The target is an oligoketide cyclase/lipid transport protein from Oceanospirillales, or possibly one domain of it.

Target sequence: MAVVIDRSALVRYSPLQMYALVNDVTRYSEFLDGVASTRVFEQSESHMLAELVLSKLGVRVILVTRNTLVTGEVIKLQLEKGPFKNLIGEWHFRPLGDSGCKVSLHLVFEPENKLLGKAVGTVMSQVGGQLVSSFCQRADQIYG

Starting antibody Fv (heavy chain H: and light chain L:, each numbered sequentially; residues without a prefix belong to the target): VH: QVQLQESGAEVMKPGASVKISCKATGYTFTSFPIEWMKQRPGGGLEYIGEILPRKGRTYYNEKFKGKATFTADTSSNTAYMQLSSLTSEDSAVYYCARGIGGFEYWGQGTTLTVSS VL: DIELTQSPATLSVTPGDSVSLSCRASQSVIINLHWYQQKSHEPPRLLIKYASLSLSGIPSRFSGSGSGTDFTLSINSVETEDFGMYFCGQSLYRLITFGGGTKLEIK

Modelled complex:
Amino acid sequence: MAVVIDRSALVRYSPLQMYALVNDVTRYSEFLDGVASTRVFEQSESHMLAELVLSKLGVRVILVTRNTLVTGEVIKLQLEKGPFKNLIGEWHFRPLGDSGCKVSLHLVFEPENKLLGKAVGTVMSQVGGQLVSSFCQRADQIYG
Amino acid sequence: QVQLQESGAEVMKPGASVKISCKATGYTFTSFPIEWMKQRPGGGLEYIGEILPRKGRTYYNEKFKGKATFTADTSSNTAYMQLSSLTSEDSAVYYCARGIGGFEYWGQGTTLTVSS
Amino acid sequence: DIELTQSPATLSVTPGDSVSLSCRASQSVIINLHWYQQKSHEPPRLLIKYASLSLSGIPSRFSGSGSGTDFTLSINSVETEDFGMYFCGQSLYRLITFGGGTKLEIK
């Protein structure tokens, strides 16, 4: 069964500011609950290949995504490796007035195995469901 | 208020090892990485790497792997950098720092002189 | 490694002049570019973080601009206390790198 996570928030920071925080994958384990470690294998202005190790409730999930980047606008996530039949995601950073941003995440995934998938699905849902709020909090810490 | 206090200046012989300390006060030590930099006389800044005290996780500039080793003591809120197999090329001022992206807080610097 | 090229290497000015210091990155660092001031025998002092955000207590005559590869530190009406070295540093990539610096000196 596919799981859908859909979150958004309105912030007083620019699209470029919020994009820069979300694209800074090497810093995720400093503030994102449930992200144990990260590694970036490839990175350019338009592309990233990154590994996230999620750890929550005694369950570890290793996820590698191939990301397509449009600076200040979109981050698209595509599954490269992980315990999922399918995983896709999109971050959008839309201008809101003169100085604000609507940050949104649309994440869709299907765990690969029904038995193991309950645990994997729970970890991914808890981490993914808190991402937007966590980045808003990080933005207040850095830009506020 | 956040403060980083480094150990005092060192004069060492080639081939020796030295351990520089960075004592942190005014914040939750385990919540932020400690960054290490080198600056030779008349030169620019060079990043050595970092340690996250909560997990002991380290990152090293490849240029300094085998030269620098980071540790942290969470009971004393102190980070350490050990420099091994010293040569004259290691003579420099060494800084610890803290910050998110930009380094807002700096130690006063530890001057290391390696001479025979 | 991301190379940061600062220009000019030296700026000779009189107090009251307005100046701009350039930092150019070998590839995009988005806005993860920070400006530091360093006076003789002192640690660096962070002036501007994330291209344009001033730290508390930094005089308003300092401002930063730019994104991507081209960044500028502007000092409006230089004061005698502003003379010293200025470095840029990037933090987008895991290996943090600094520019070679611009020396701001009295003419």

All structures and binding effects described here are predicted by computation, and none is measured in the laboratory.

The L:Tyr50Phe mutant shows unchanged predicted binding relative to the starting design. In CDR-L2, either ring rests against the helical residues Ile142 and Tyr143, suggesting that the hydroxyl adds little. The starting sequence remains the working design.

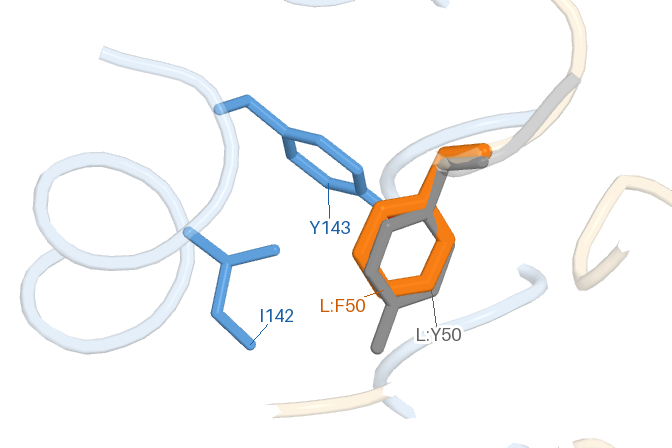
L:Tyr50Phe beside Ile142 and Tyr143, with the old side chain in gray, the new one in orange and target residues in blue. Each close-up shows one of several predicted models, with close polar atoms joined by dashes; the discussion ignores those that don't recur across predictions.

According to the model, H:Arg54Gln likely has no effect on binding. Neither side chain at this CDR-H2 position makes a persistent contact with the target. Nearby H:Arg57 comes to lie against Ser37, without evident benefit, and the replacement is not kept.

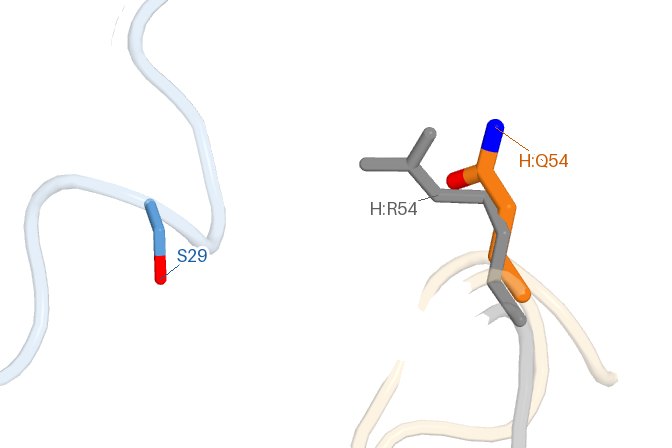
H:Arg54Gln with target residue Ser29.

The mutant combining H:Phe32Leu and L:Tyr50Asn is likely to bind far less avidly than the working design. In CDR-H1, H:Phe32 only grazes Gln141, and leucine only grazes Glu30. The small, polar L:Asn50 still meets Tyr143 but no longer reaches Ile142. This loss of hydrophobic coverage is a plausible cause, although the pair does not isolate it. Both replacements are discarded.

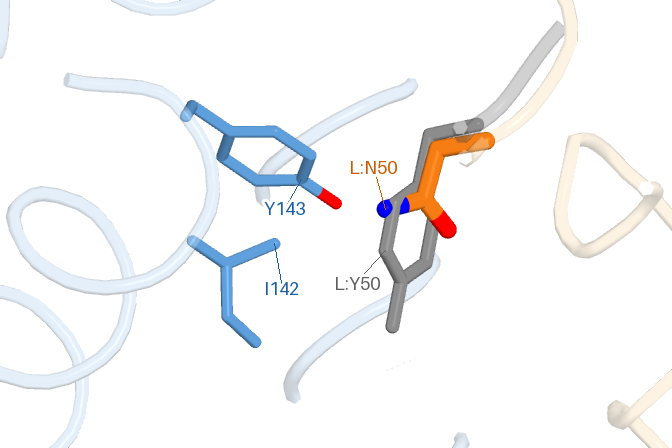
L:Tyr50Asn with Ile142 and Tyr143.

With L:Leu53Phe and L:Ile96Val together, predicted affinity falls sharply. In the working design, L:Leu53 of CDR-L2 sits against Tyr143, while L:Ile96 of CDR-L3 lightly brushes Arg27. The mutant cannot be placed reliably on the target, so there are no new contacts to explain the loss. Neither replacement is kept.

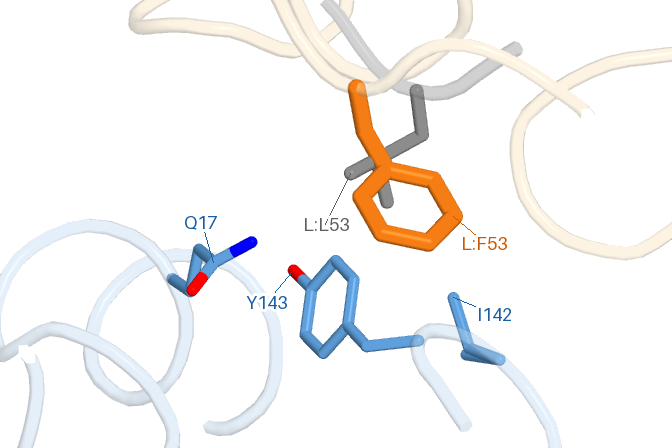
L:Leu53Phe with Gln17, Ile142 and Tyr143.

For H:Ile100Tyr paired with L:Ile30Trp, the computed verdict on binding is strongly unfavorable. H:Ile100 of CDR-H3 normally lies against Gln141 and Ile142, and L:Ile30 of CDR-L1 against Leu16 and Tyr19. No dependable binding mode emerges for the mutant. Either large ring might crowd the helical surface facing it, and both isoleucines are retained.

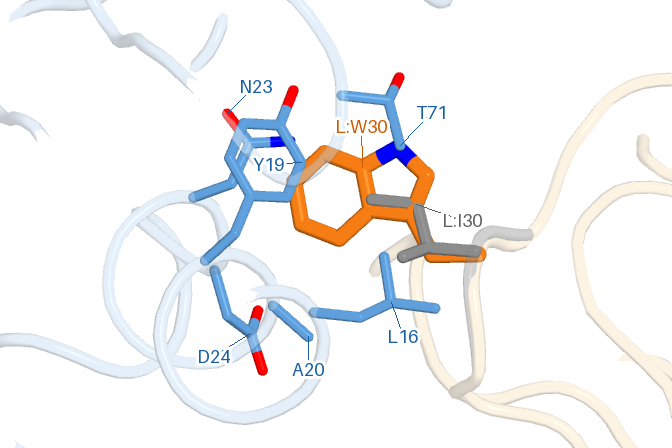
L:Ile30Trp, superimposed on the earlier design's pose, with Leu16, Tyr19, Ala20, Asn23, Asp24 and Thr71.

The predicted outcome of L:Leu92Arg, compared with the working design, is a large gain in binding. Leucine at this CDR-L3 position makes only glancing contact with Asp24 and Gln43, whereas arginine hydrogen-bonds to the backbone of loop residue Ser44. A hydrogen-bond donor probably suits this polar patch better than a hydrocarbon side chain. Elsewhere, H:Ile100 gains contact with Arg138 and L:Ile30 with Ala20. This mutant becomes the working design.

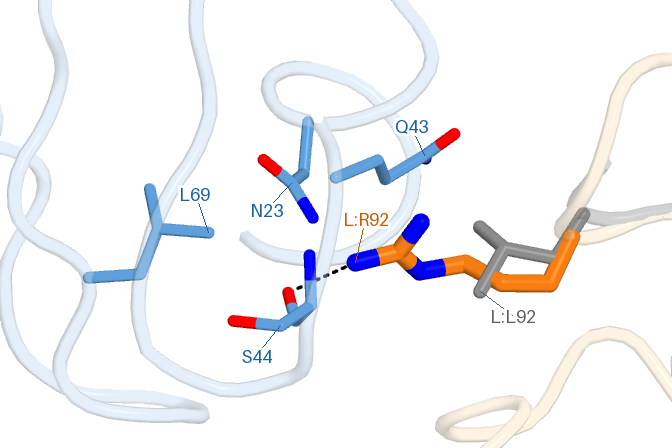
L:Leu92Arg with Asn23, Gln43, Ser44 and Leu69.

The mutant carrying L:Ser28Gln and L:Arg92Pro shows reduced predicted binding. In CDR-L1, glutamine preserves the serine's contact with Glu45 and adds a hydrogen bond to Thr71. L:Pro92, however, loses the bond to Ser44 and merely skims Asp24. Proline has no donor in either its side chain or its backbone, which may outweigh the added bond. The pair is not adopted.

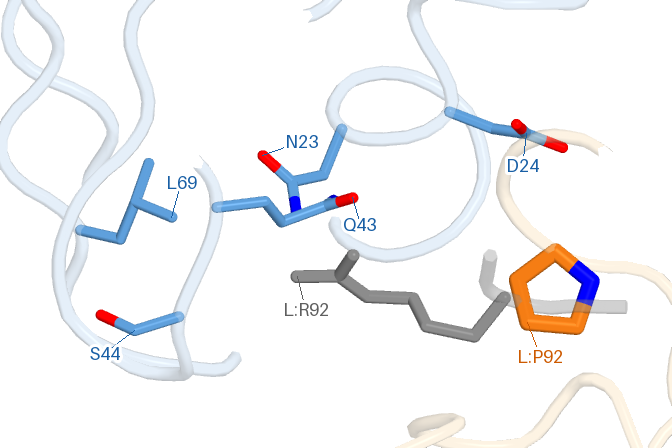
L:Arg92Pro with Asn23, Asp24, Gln43, Ser44 and Leu69.

The model indicates that H:Ile100Ser likely enhances binding. Serine trades the isoleucine's packing against Arg138, Gln141 and Ile142 for hydrogen bonds to Glu30 and Arg138. A small hydroxyl group that can both donate and accept seems well matched to these oppositely charged residues. Although L:Ile30 loses contact with Ala20, H:Ser100 joins L:Arg92 in the working design.

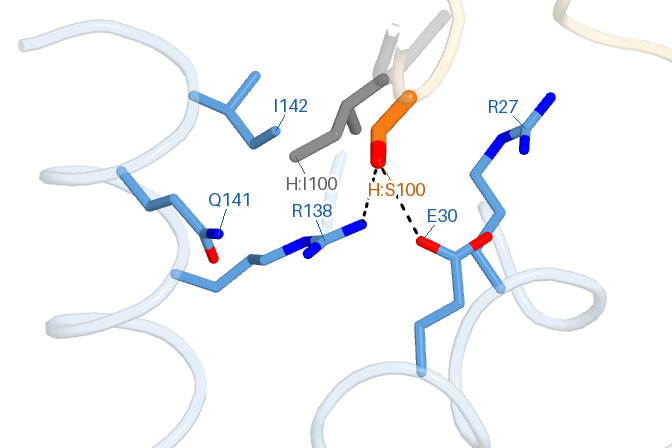
H:Ile100Ser with Arg27, Glu30, Arg138, Gln141 and Ile142.

L:Leu53Phe on its own is expected to bind the target much less avidly than the working design. Phenylalanine meets Tyr143 just as leucine does, while H:Lys55 in CDR-H2 loses a hydrogen bond to the Val35 backbone. These contacts hardly explain so large a drop, but the result suggests that this replacement could account for the earlier loss alongside L:Ile96Val. Leucine stays.

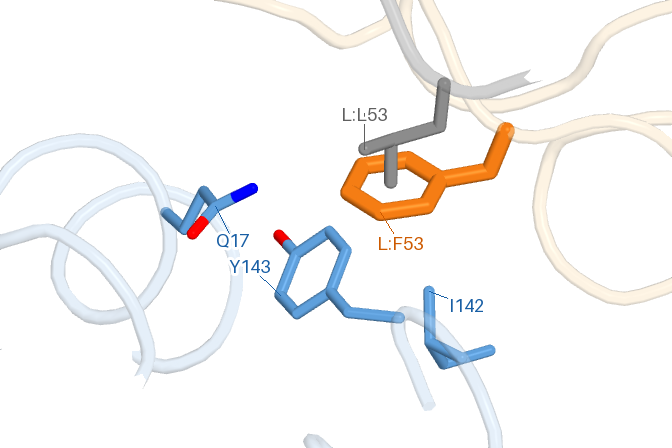
L:Leu53Phe with Gln17, Ile142 and Tyr143.

Under H:Phe32Thr, modelled affinity holds steady, and the working design is unchanged. The ring's marginal contact with Gln141 disappears, and threonine forms no lasting contact in its place. This tolerance points, indirectly, to L:Tyr50Asn as the more damaging partner in the earlier mutant with H:Phe32Leu.

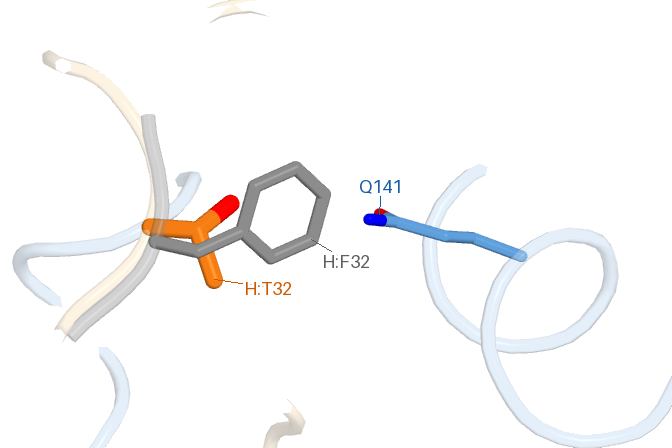
H:Phe32Thr with Gln141.

The predicted verdict on L:Ile31Gly is highly unfavorable for binding. This CDR-L1 isoleucine nestles among Leu16, Gln17, Ala20 and Tyr143, bridging helical segments from both ends of the target sequence. With glycine, the model finds no reliable arrangement of the complex, presumably because the side chain filling this largely hydrophobic site is gone. Isoleucine is retained.

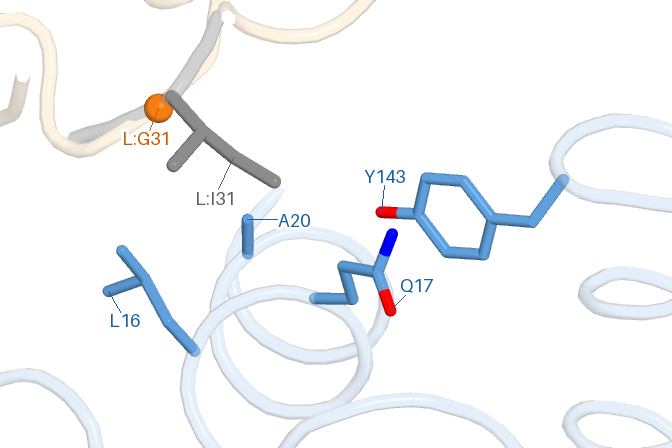
L:Ile31Gly with Leu16, Gln17, Ala20 and Tyr143.

Relative to the working design, the computed outcome of H:Ser100Arg with L:Ile31Phe is a large loss of binding. The mutant's placement is too uncertain to assign contacts. Arginine removes the hydroxyl that bonds to Glu30 and Arg138 and may bring positive charge near the latter, while phenylalanine may be too bulky for the site around Leu16 and Ala20. Either could be responsible, and neither is kept.

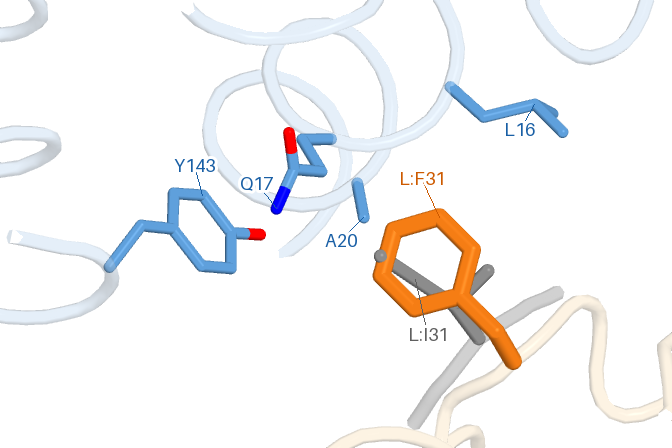
L:Ile31Phe with Leu16, Gln17, Ala20 and Tyr143.

The mutant with L:Leu53His and L:Tyr93Phe shows weaker predicted binding. Histidine maintains the contact with Tyr143, and phenylalanine in CDR-L3 maintains that with Gln43. In the heavy chain, H:Lys55 loses its hydrogen bonds to the Ser29 and Val35 backbones, and H:Glu50 is no longer close to the like-charged Glu30. A ring may fit poorly at L:53, as the phenylalanine there also suggests, but an effect of L:Tyr93Phe cannot be excluded. The pair is set aside.

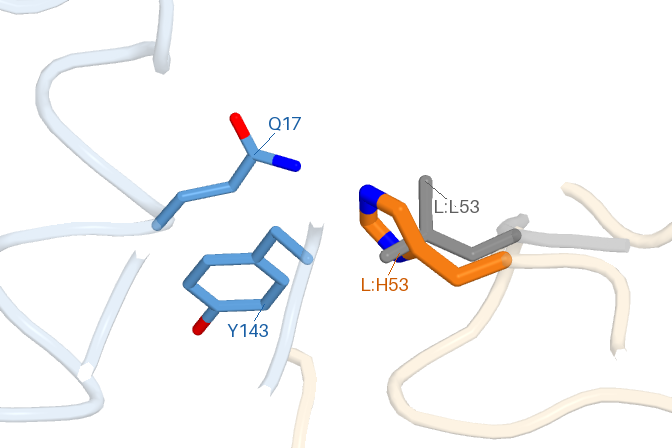
L:Leu53His with Gln17 and Tyr143.

By the model's account, L:Arg92Ser together with L:Arg94Gln likely strengthens binding. L:Ser92 gives up the bond to Ser44 but uses its own backbone to hydrogen-bond to the neighboring strand residue Gln43. Also in CDR-L3, L:Gln94 preserves the contact with Thr26 while removing a positive charge near Arg27, which plausibly relieves repulsion. Contacts also form between H:Leu52 and Glu30, H:Ser100 and Arg27, and L:Ile30 and Ala20. The two contributions cannot be separated, and both replacements enter the working design.

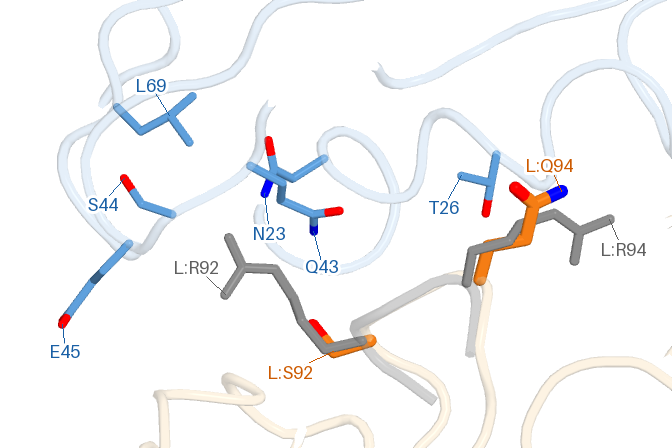
L:Arg92Ser and L:Arg94Gln with Asn23, Thr26, Gln43, Ser44, Glu45 and Leu69.

The L:Ser28Gly mutant is predicted to bind about as well as the working design. Serine lies against the loop residue Glu45, whereas glycine hydrogen-bonds to it through the backbone. The two interactions appear interchangeable, and serine remains.

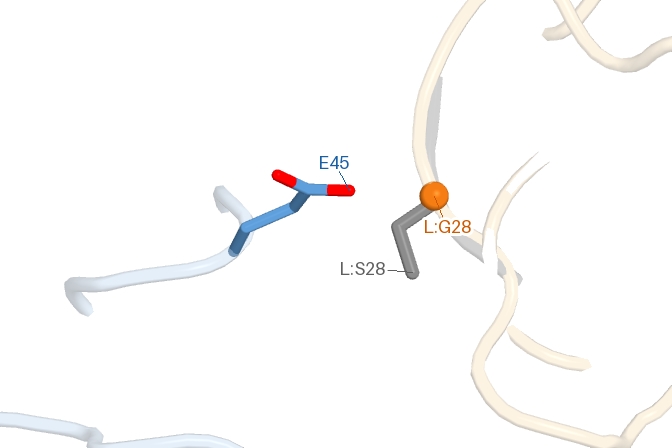
L:Ser28Gly with Glu45.

With H:Lys55Leu, computed affinity stays level. The lysine's hydrogen bonds to the Ser29 and Val35 backbones give way to faint contacts with Ser29 and Ala36, and H:Ser100 no longer lies against Arg27. The lysine bonds thus seem dispensable, which makes their loss an unlikely explanation for the L:53 results. The replacement is not adopted.

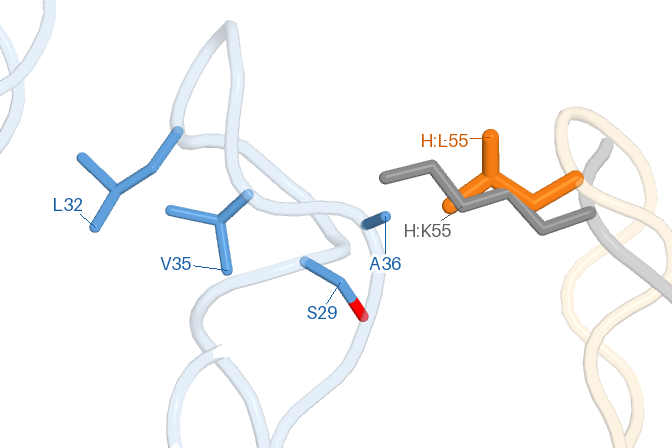
H:Lys55Leu with target residues Ser29, Leu32, Val35 and Ala36.

The best design overall differs from the start by H:Ile100Ser, L:Leu92Ser and L:Arg94Gln. It is predicted to bind far better than the starting Fv, with a confidently modelled interface.

Final sequence: VH: QVQLQESGAEVMKPGASVKISCKATGYTFTSFPIEWMKQRPGGGLEYIGEILPRKGRTYYNEKFKGKATFTADTSSNTAYMQLSSLTSEDSAVYYCARGSGGFEYWGQGTTLTVSS VL: DIELTQSPATLSVTPGDSVSLSCRASQSVIINLHWYQQKSHEPPRLLIKYASLSLSGIPSRFSGSGSGTDFTLSINSVETEDFGMYFCGQSSYQLITFGGGTKLEIK

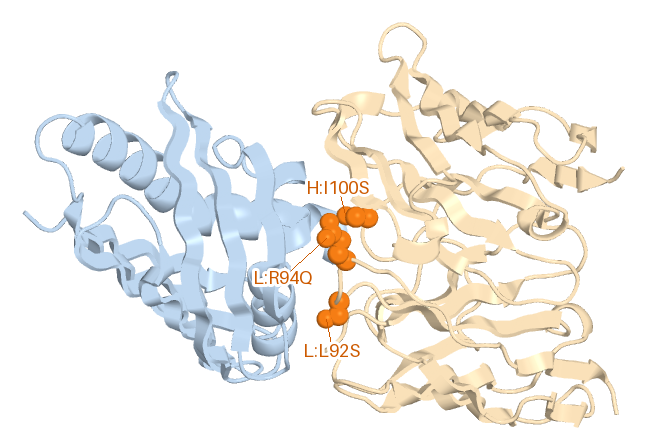
The final complex, with the target in pale blue, the binder in pale orange and side chains that differ from the start as orange spheres.

The predictions favor closely fitted hydrophobic side chains against the helical patch of Leu16, Tyr19, Ala20, Ile142 and Tyr143. Light-chain residues cover this patch, with isoleucine at L:30 and L:31, tyrosine or phenylalanine at L:50, and leucine at L:53. The clearest changes to avoid are glycine at L:31 and phenylalanine at L:53. Tryptophan at L:30, phenylalanine at L:31, asparagine at L:50 and histidine at L:53 are also suspect, although each appears only in a paired mutant.

On the adjoining charged and polar surface, the predictions favor hydrogen bonding. A small hydroxyl side chain at H:100 engages Glu30 and Arg138, while tyrosine and arginine there occur only in poorly scoring pairs. L:92 appears to need a residue that can bond to Gln43 or Ser44, as serine and arginine do and leucine and proline do not. Neutral glutamine at L:94, favored in combination with L:Ser92, avoids placing positive charge beside Arg27. H:32, H:54, H:55 and L:28 each tolerate the single replacement tested and appear to contribute less to predicted binding.